User: Which surface of the target does this 87-residue minibinder cover? The target is a transglycosylase SLT domain-containing protein from Hyphomicrobiales, possibly just one domain of it.

Target sequence: MFKRTLLSLSMAAVILFAAQHEADAGKNIIIKQKVIEVERIIFDTAIRYGIDPKAFHRMAWIESRLNPNAFHPKSKACGLFQFIPSTARHYGLVDCFDPRLNAEAAAQLWLDNVKGLTRRLGRAPSAGELYLAHQQGIGGAAALLANPNKQAISILGRKPVVMNGGLRDMTAAQFADLWISKFKDL

Starting binder sequence: MSRFKFSGTDEELLEFIEELFAEYVGILKEIMKEKGFTPEQRKEYFEQLPEIWDLLGLEGDDIDVTPEDLDNVYEKFLELVEEIENA

Co-folded model of the target and the binder:
């Protein structure tokens, strides 16, 4: 009843209020409760899939700052782990903004990267190397890791390196570290 | 006339737009939860969001979003809310 009444009030007032981002003790308490619920979902999902909970939480933080409603305008990436539409379809992610469904799809993706990168490296990958594979694909990640002193552009081409924040003269190790370093304290 | 006004850097504008759409998503989720929608039913409405986002023309290198663009997005959002409420 009250939620429908609030939604029946001026939508302009609701949206304008949100856009001003005013600090409010009640709003901050509600936001904190939603963050705690999302963190519980991430932890429980990681445990069920045998994934390091700290690494899984770090990935969610990097992707969406733990916001299950996140939507990226250019890539159309959505939800807690920022699935683009093609990847969401591949993992059967029906509702991208459902944090439980999103986290379950992300856990499956994580384990696929573990399998693929382990095969290519011949060893267990670190969390940072798994994130590198998430960003560059398993093949690209393996090639960079196998050739740390070569120029990244000689391995991936100029466009993939420059369009992803790399410099033309970066080594493969330097370019890979743009992603691996986000996990180095784990 | 416009419901929106903003000032700041392009980066601040993009943050505002992303936060605004996250709030729109939150409102849609609450309405659909009250209606008892299944995940498949929710997907049907969420698949309309990319078209609404595209009204802002963010595919280019320049951030060229006007208050009128935000008004158009807002009106499309209201149409989606009404569609869900009548479902």
């Amino acid at each position: 009843m009250f939620k429908r009444t609030l939604l029946s009030l001026s939508m302009a007032a609701v949206i304008l209020f949100a856009a001003q981002h005013e600090a409010d003790a009640g709003k901050n308490i509600i936001i904190k409760q939603k963050v705690i619920e999302v963190e519980r979902i991430i932890f429980d999902t990681a445990i069920r899939y045998g994934i390091d909970p700290k690494a899984f939480h770090r990935m969610a933080w990097i992707e969406s700052r733990l916001n299950p409603n996140a939507f990226h305008p250019k890539s159309k990436a959505c939800g807690l782990f920022q699935f683009i539409p093609s990847t969401a379809r591949h993992y059967g992610l029906v509702d991208c903004f459902d944090p439980r469904l999103n986290a379950e799809a992300a856990a499956q993706l994580w384990l696929d990267n573990v399998k693929g990168l382990t095969r290519r490296l011949g060893r267990a990958p670190s969390a940072g190397e798994l994130y590198l594979a998430h960003q560059q694909g398993i093949g690209g990640a393996a090639a960079l890791l196998a050739n740390p002193n070569k120029q990244a552009i000689s391995i991936l081409g100029r466009k993939p390196v420059v369009m992803n924040g790399g410099l033309r003269d970066m080594t493969a190790a330097q370019f890979a570290d743009l992603w691996i370093s986000k996990f180095k304290d784990l | 006339m416009s419901r929106f006004k903003f000032s700041g850097t392009d980066e601040e504008l993009l943050e505002f737009i992303e936060e605004l759409f996250a709030e729109y998503v939150g409102i849609l989720k609450e309405i659909m939860k009250e209606k008892g929608f299944t995940p498949e039913q929710r997907k049907e409405y969420f698949e309309q969001l990319p078209e609404i986002w595209d009204l802002l023309g963010l595919e280019g290198d320049d951030i060229d979003v006007t208050p009128e663009d935000l008004d158009n997005v807002y009106e499309k959002f209201l149409e989606l809310v009404e569609e869900i409420e009548n479902a």

Advisor: It mainly covers two stretches of target loop. One runs from Asn69 to Lys76 and presents Phe71 and Pro73. The other carries Val94 and Phe97 alongside acidic Asp95 and Asp98. The binder's first two helices and the loop after them make most of the contacts. All structures and outcomes here are computed predictions, with none measured by experiment.

User: What happens when the binder takes p.Val25Thr and p.Trp53Phe?

Advisor: The design is a far poorer predicted binder. In the first helix, Val25 rests against the target's Asn69 and Phe97, while Trp53 in the second meets Phe71 and Pro73. The variant has no reliable placement. A more polar side chain and a smaller ring could each weaken the packing, but their effects can't be separated.

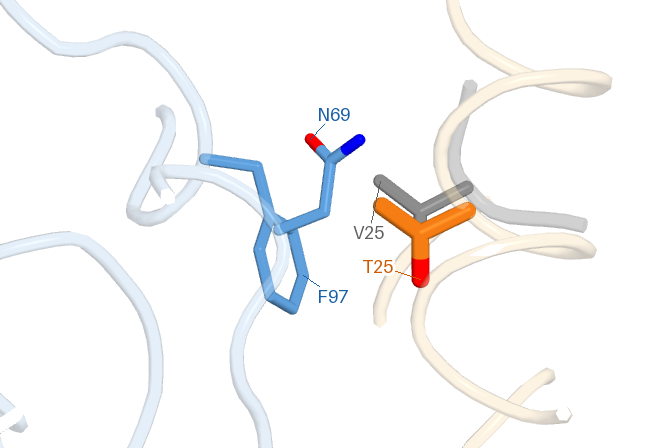
Binder p.Val25Thr near target Asn69 and Phe97, with the old side chain gray, the new one orange and target residues blue. Each close-up shows one of several predicted models, with close polar atoms joined by dashes; the description keeps to bonds found in a majority of the models.

User: What about p.Phe16Ile?

Advisor: That is a predicted loss. Neither side chain at this first-helix position keeps contact with the target. The binder shifts and its Phe21 picks up target Pro73, but the contacts don't explain the decline.

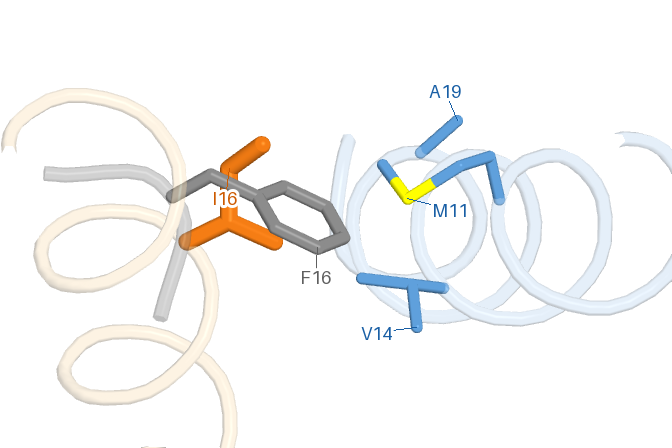
Binder p.Phe16Ile with target Met11, Val14 and Ala19.

User: How do p.Phe21Trp and p.Leu58Phe fare together?

Advisor: Expect a much weaker binder. Phe21 originally lies against target Phe71, and the binder's loop residue Leu58 against Pro73. With both enlarged, no dependable binding position emerges. Crowding is plausible, though it can't be pinned on either replacement.

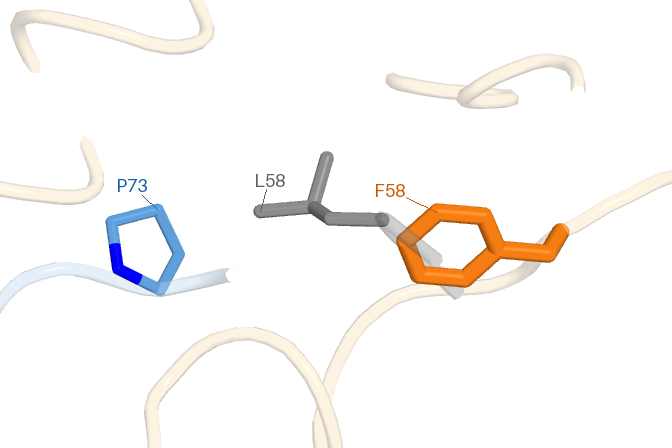
Binder p.Leu58Phe near target Pro73, laid onto the earlier design's pose.

User: And p.Phe46Met with p.Tyr74Arg?

Advisor: They bring a large predicted loss. Phe46, in the second helix, packs against target Asp95 and Phe97. Tyr74, in the third, touches target Ala12 and hydrogen-bonds to its backbone. Both rings give way to flexible chains, one of them charged, and the model can no longer place the binder with confidence. Either change could be responsible.

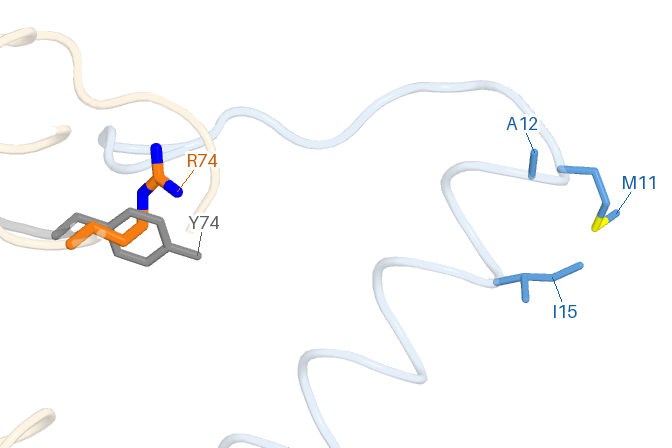
Binder p.Tyr74Arg with target Met11, Ala12 and Ile15.

User: What do p.Val25Gln and p.Pro39Leu do?

Advisor: This design is expected to be a far weaker binder, so the starting sequence remains the working design. Val25 sits against target Asn69 and Phe97, and Pro39, early in the second helix, against Leu101. The new contacts are unknown because the docking is uncertain. Both polar substitutes for Val25 accompany large losses, suggesting a preference for a nonpolar side chain, although neither appears alone.

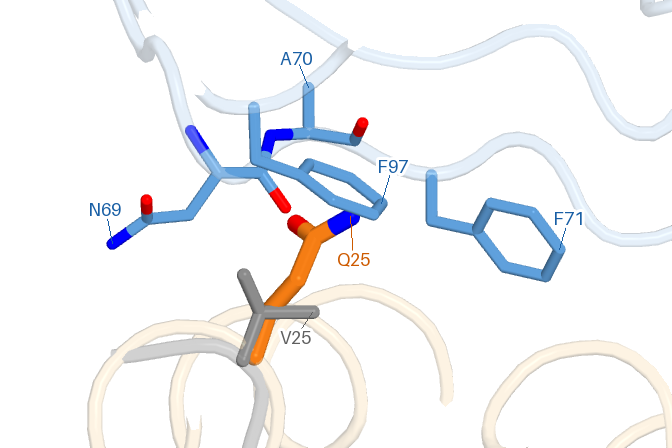
Binder p.Val25Gln near target Asn69, Ala70, Phe71 and Phe97, laid onto the earlier design's pose.

User: How about p.Glu18Met and p.Ala22Ser?

Advisor: The result is a better predicted binder and becomes the working design. Both positions are in the first helix. Glu18 touches target Pro73, whereas Met18 reaches His72 as well. Ser22 keeps alanine's contact with Asn69 and adds a hydrogen bond to Asn67, as the binder shifts. A nonpolar chain plausibly suits the proline ring, and a small hydroxyl the asparagines, but the credit belongs to the pair.

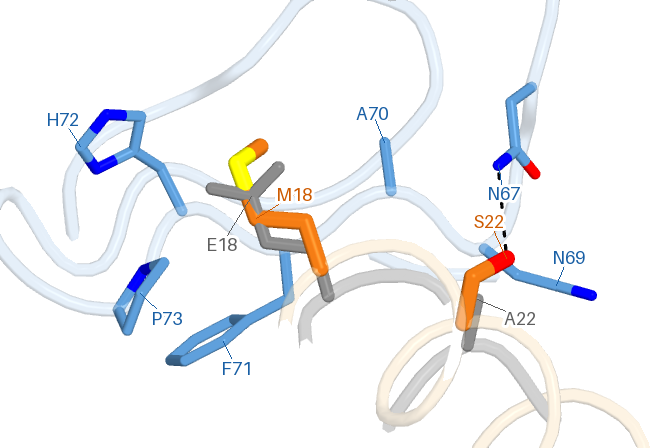
Binder p.Glu18Met and p.Ala22Ser beside target Asn67, Asn69, Ala70, Phe71, His72 and Pro73.

User: What does p.Leu58Arg do to that design?

Advisor: It causes a large predicted loss. Leu58 now lies against target Pro73 and Lys74, and with arginine there the binder finds no convincing fit. The likely trouble is trading nonpolar packing for a positive charge next to a lysine.

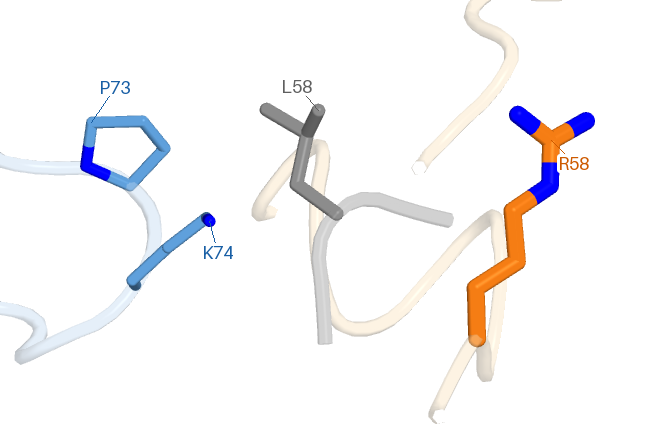
Binder p.Leu58Arg near target Pro73 and Lys74, laid onto the earlier design's pose.

User: And p.Phe46Asn?

Advisor: Predicted binding is about the same, and the replacement isn't kept. Where Phe46 packs against target Asp95 and Phe97, Asn46 hydrogen-bonds to Asp95 and still touches Phe97. The binder moves, bringing its Pro50 onto target Phe71 and its Leu14 off Pro73. The polar bond may offset the lost ring, so this position needn't be aromatic.

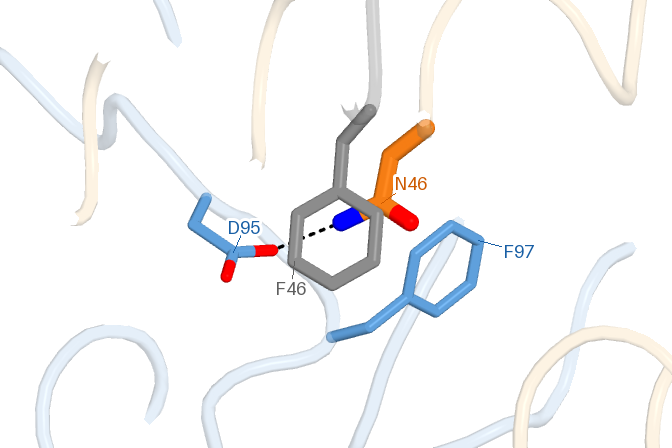
Binder p.Phe46Asn with target Asp95 and Phe97.

User: What comes of p.Phe21His with p.Gly57Asp?

Advisor: The pair makes a poorer predicted binder. Phe21 touches target Pro73 in the working design, while His21 touches Phe71 in a shifted arrangement that also brings binder Pro50 against Phe71. Position 57, in the binder's loop, has no lasting target contact either way. Histidine may be too polar for this patch, or the loop may need glycine's flexibility.

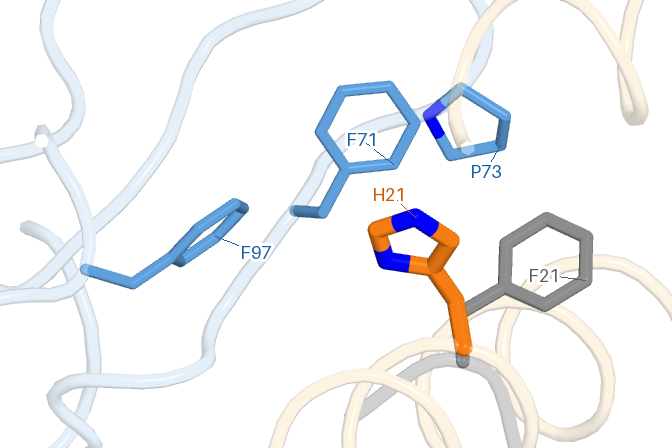
Binder p.Phe21His with target Phe71, Pro73 and Phe97.

User: What about p.Pro50Met?

Advisor: It is a predicted gain, and it joins the working design. Pro50 has no consistent target contact, but Met50 reaches from the second helix to both Phe71 and Phe97. As the binder resettles, its Phe21 gains target Phe97 and its Pro39 gains Val94, while Trp53 leaves Phe71. Methionine's flexible, nonpolar chain probably suits these aromatic rings, and removing a proline may also steady the helix.

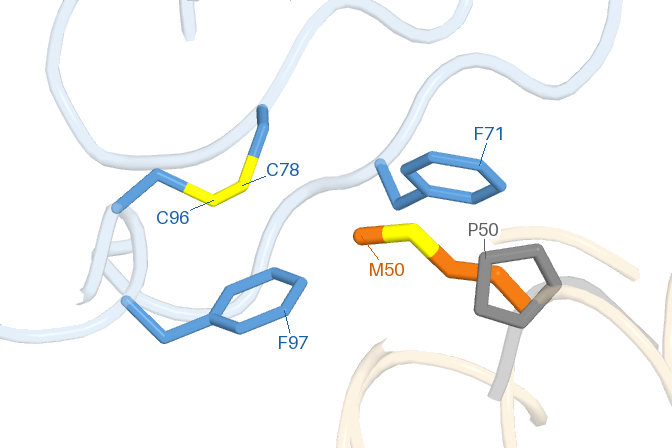
Binder p.Pro50Met with target Phe71, Cys78, Cys96 and Phe97.

User: How does the design respond to p.Pro39Asp and p.Arg42Lys?

Advisor: It is expected to be a weaker binder. Pro39 packs against target Val94 and Leu101, whereas Asp39 puts a negative charge near Asp95 and Asp98. Arg42, in the same helix, forms salt bridges with those aspartates, but Lys42 only grazes Asp95. Repulsion and lost charge pairing could both contribute.

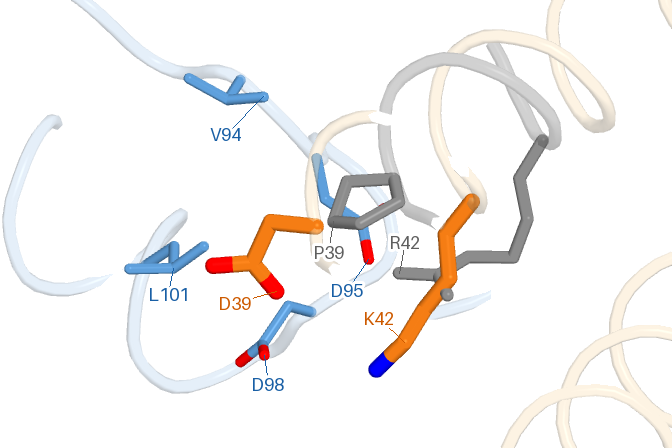
Binder p.Pro39Asp and p.Arg42Lys with target Val94, Asp95, Asp98 and Leu101.

User: And p.Glu23Met with p.Arg42Lys?

Advisor: Predicted binding hardly changes, so neither is carried forward. Position 23, in the first helix, makes no sustained target contact before or after. The binder shifts, and Lys42 again gives up arginine's salt bridges for a faint contact with target Asp95. This points to Asp39 as the likelier cause of the previous loss, unless Met23 somehow compensates here.

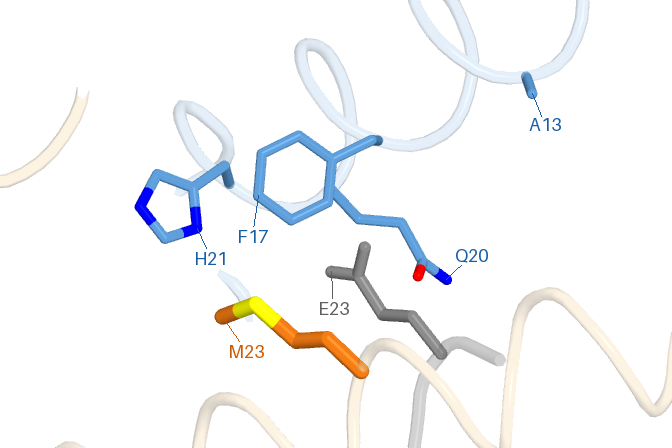
Binder p.Glu23Met with target Ala13, Phe17, Gln20 and His21.

User: What happens with p.Phe46Leu and p.Met50Arg?

Advisor: The predicted loss is large. Phe46 lies against target Asp95 and Phe97, and Met50 against Phe71 and Phe97; the variant has no trustworthy docked position. Since position 46 tolerates asparagine in an earlier design, a charge at position 50, where nonpolar packing helps, is the stronger suspect. Leucine's role remains unresolved.

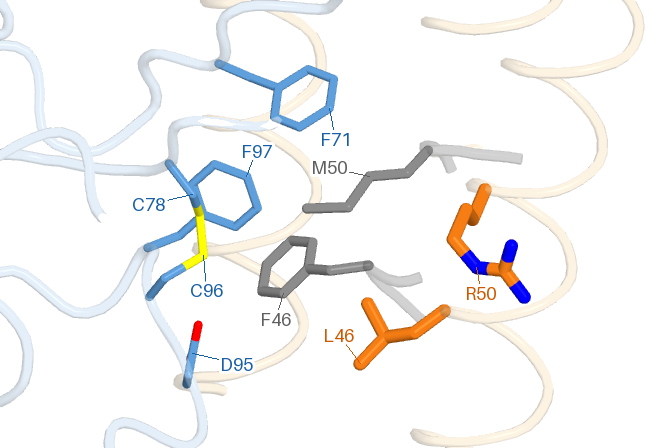
Binder p.Met50Arg and p.Phe46Leu near target Phe71, Cys78, Asp95, Cys96 and Phe97, laid onto the earlier design's pose.

User: How about p.Phe21Tyr and p.Glu85Tyr?

Advisor: That combination is a poorer predicted binder. Phe21 touches target Phe71 and Phe97, but Tyr21 keeps only Phe71. The binder shifts, and its Glu59 loses a salt bridge to target Lys76. Position 85, late in the third helix, has no regular target contact with either residue. Tyr21's hydroxyl may fit poorly among the rings, though the design doesn't isolate it.

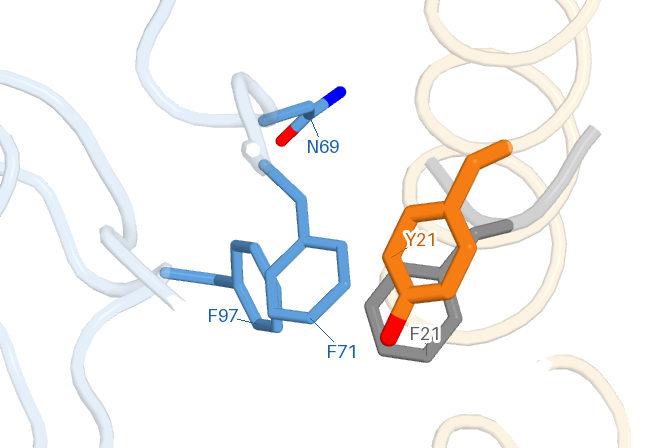
Binder p.Phe21Tyr with target Asn69, Phe71 and Phe97.

User: What does p.Glu85Gly do?

Advisor: It leaves predicted binding essentially unchanged and isn't retained. Glu85 has no steady partner on the target, and Gly85 merely brushes Ser8 after a shift in pose. The glutamate appears to contribute little.

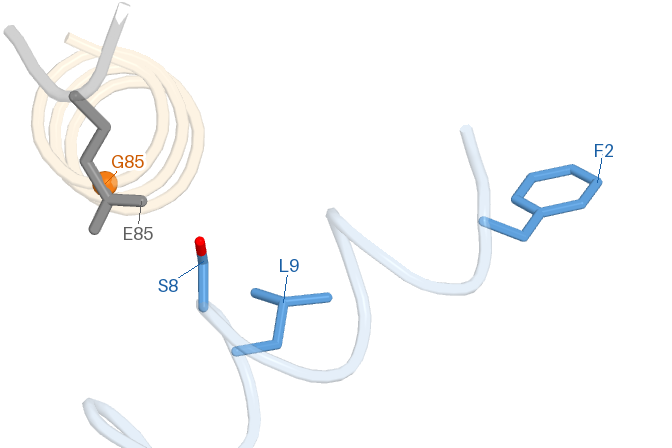
Binder p.Glu85Gly with target Phe2, Ser8 and Leu9.

User: And p.Tyr24Gln with p.Leu58Phe?

Advisor: This is expected to be a stronger binder, and both replacements are kept. Position 24, in the first helix, has no persistent target contact in either form. Leu58 touches only target Pro73 in the working design, while Phe58 covers Pro73 and Lys74. The binder shifts so that its Asp61 makes a backbone hydrogen bond to Lys74 and its Ile63 packs against that lysine, though Glu59's salt bridge to Lys76 goes.

The broad ring may suit the proline and the lysine's hydrocarbon stem, but Gln24 could also matter. Phe58's earlier appearance in a large predicted loss may therefore reflect its partner Trp21 or the different background.

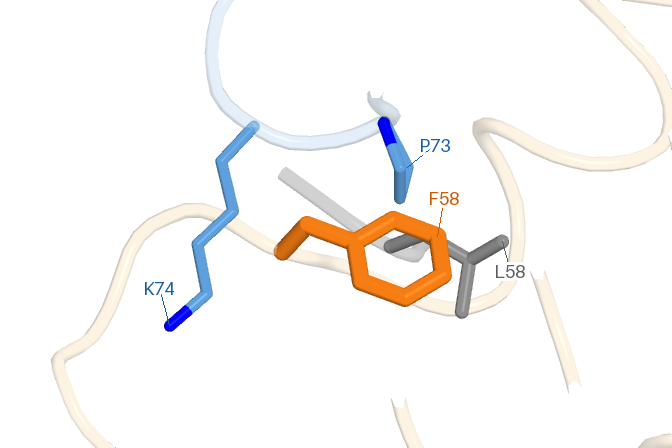
Binder p.Leu58Phe with target Pro73 and Lys74.

User: Which design comes out best overall?

Advisor: The one combining p.Glu18Met, p.Ala22Ser, p.Tyr24Gln, p.Pro50Met and p.Leu58Phe. It is a far better predicted binder than the start, with a confidently modelled interface.

Final binder sequence: MSRFKFSGTDEELLEFIMELFSEQVGILKEIMKEKGFTPEQRKEYFEQLMEIWDLLGFEGDDIDVTPEDLDNVYEKFLELVEEIENA

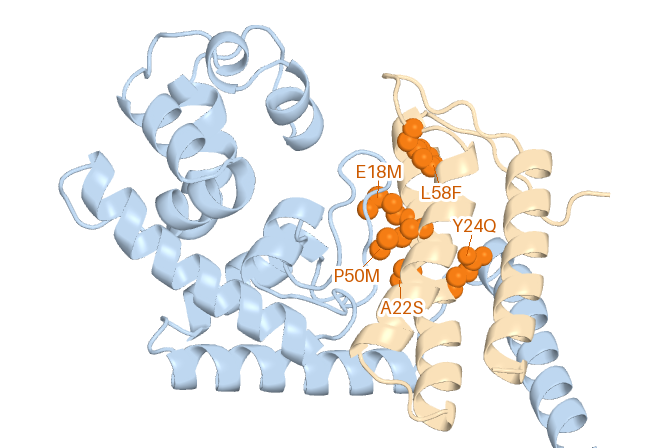
The whole final complex, with the target pale blue, the binder pale orange and side chains that differ from the start as orange spheres.

User: So what does this target want from a binder?

Advisor: The predictions favor nonpolar cover for its loops. The target's Phe71 and Phe97 take the binder's Phe21 and Met50, with Val25 and Phe46 also against Phe97. Target His72, Pro73 and Lys74 are covered by binder Met18 and Phe58. Met50 has the clearest support, because its gain comes from a lone replacement.

Around that packing, binder Ser22 and Lys29 hydrogen-bond to target Asn67 and Asn69 respectively, and Arg42 and Asp54 pair with opposite charges. There appears to be some latitude for lysine at binder position 42 and asparagine at 46.

The predictions argue against arginine at binder position 58 and isoleucine at 16. More tentatively, since the evidence comes from paired replacements, they disfavor arginine at 50, polar residues at 25, swapping Phe21 for other rings, and an acidic residue at 39 beside the target's Asp95 and Asp98.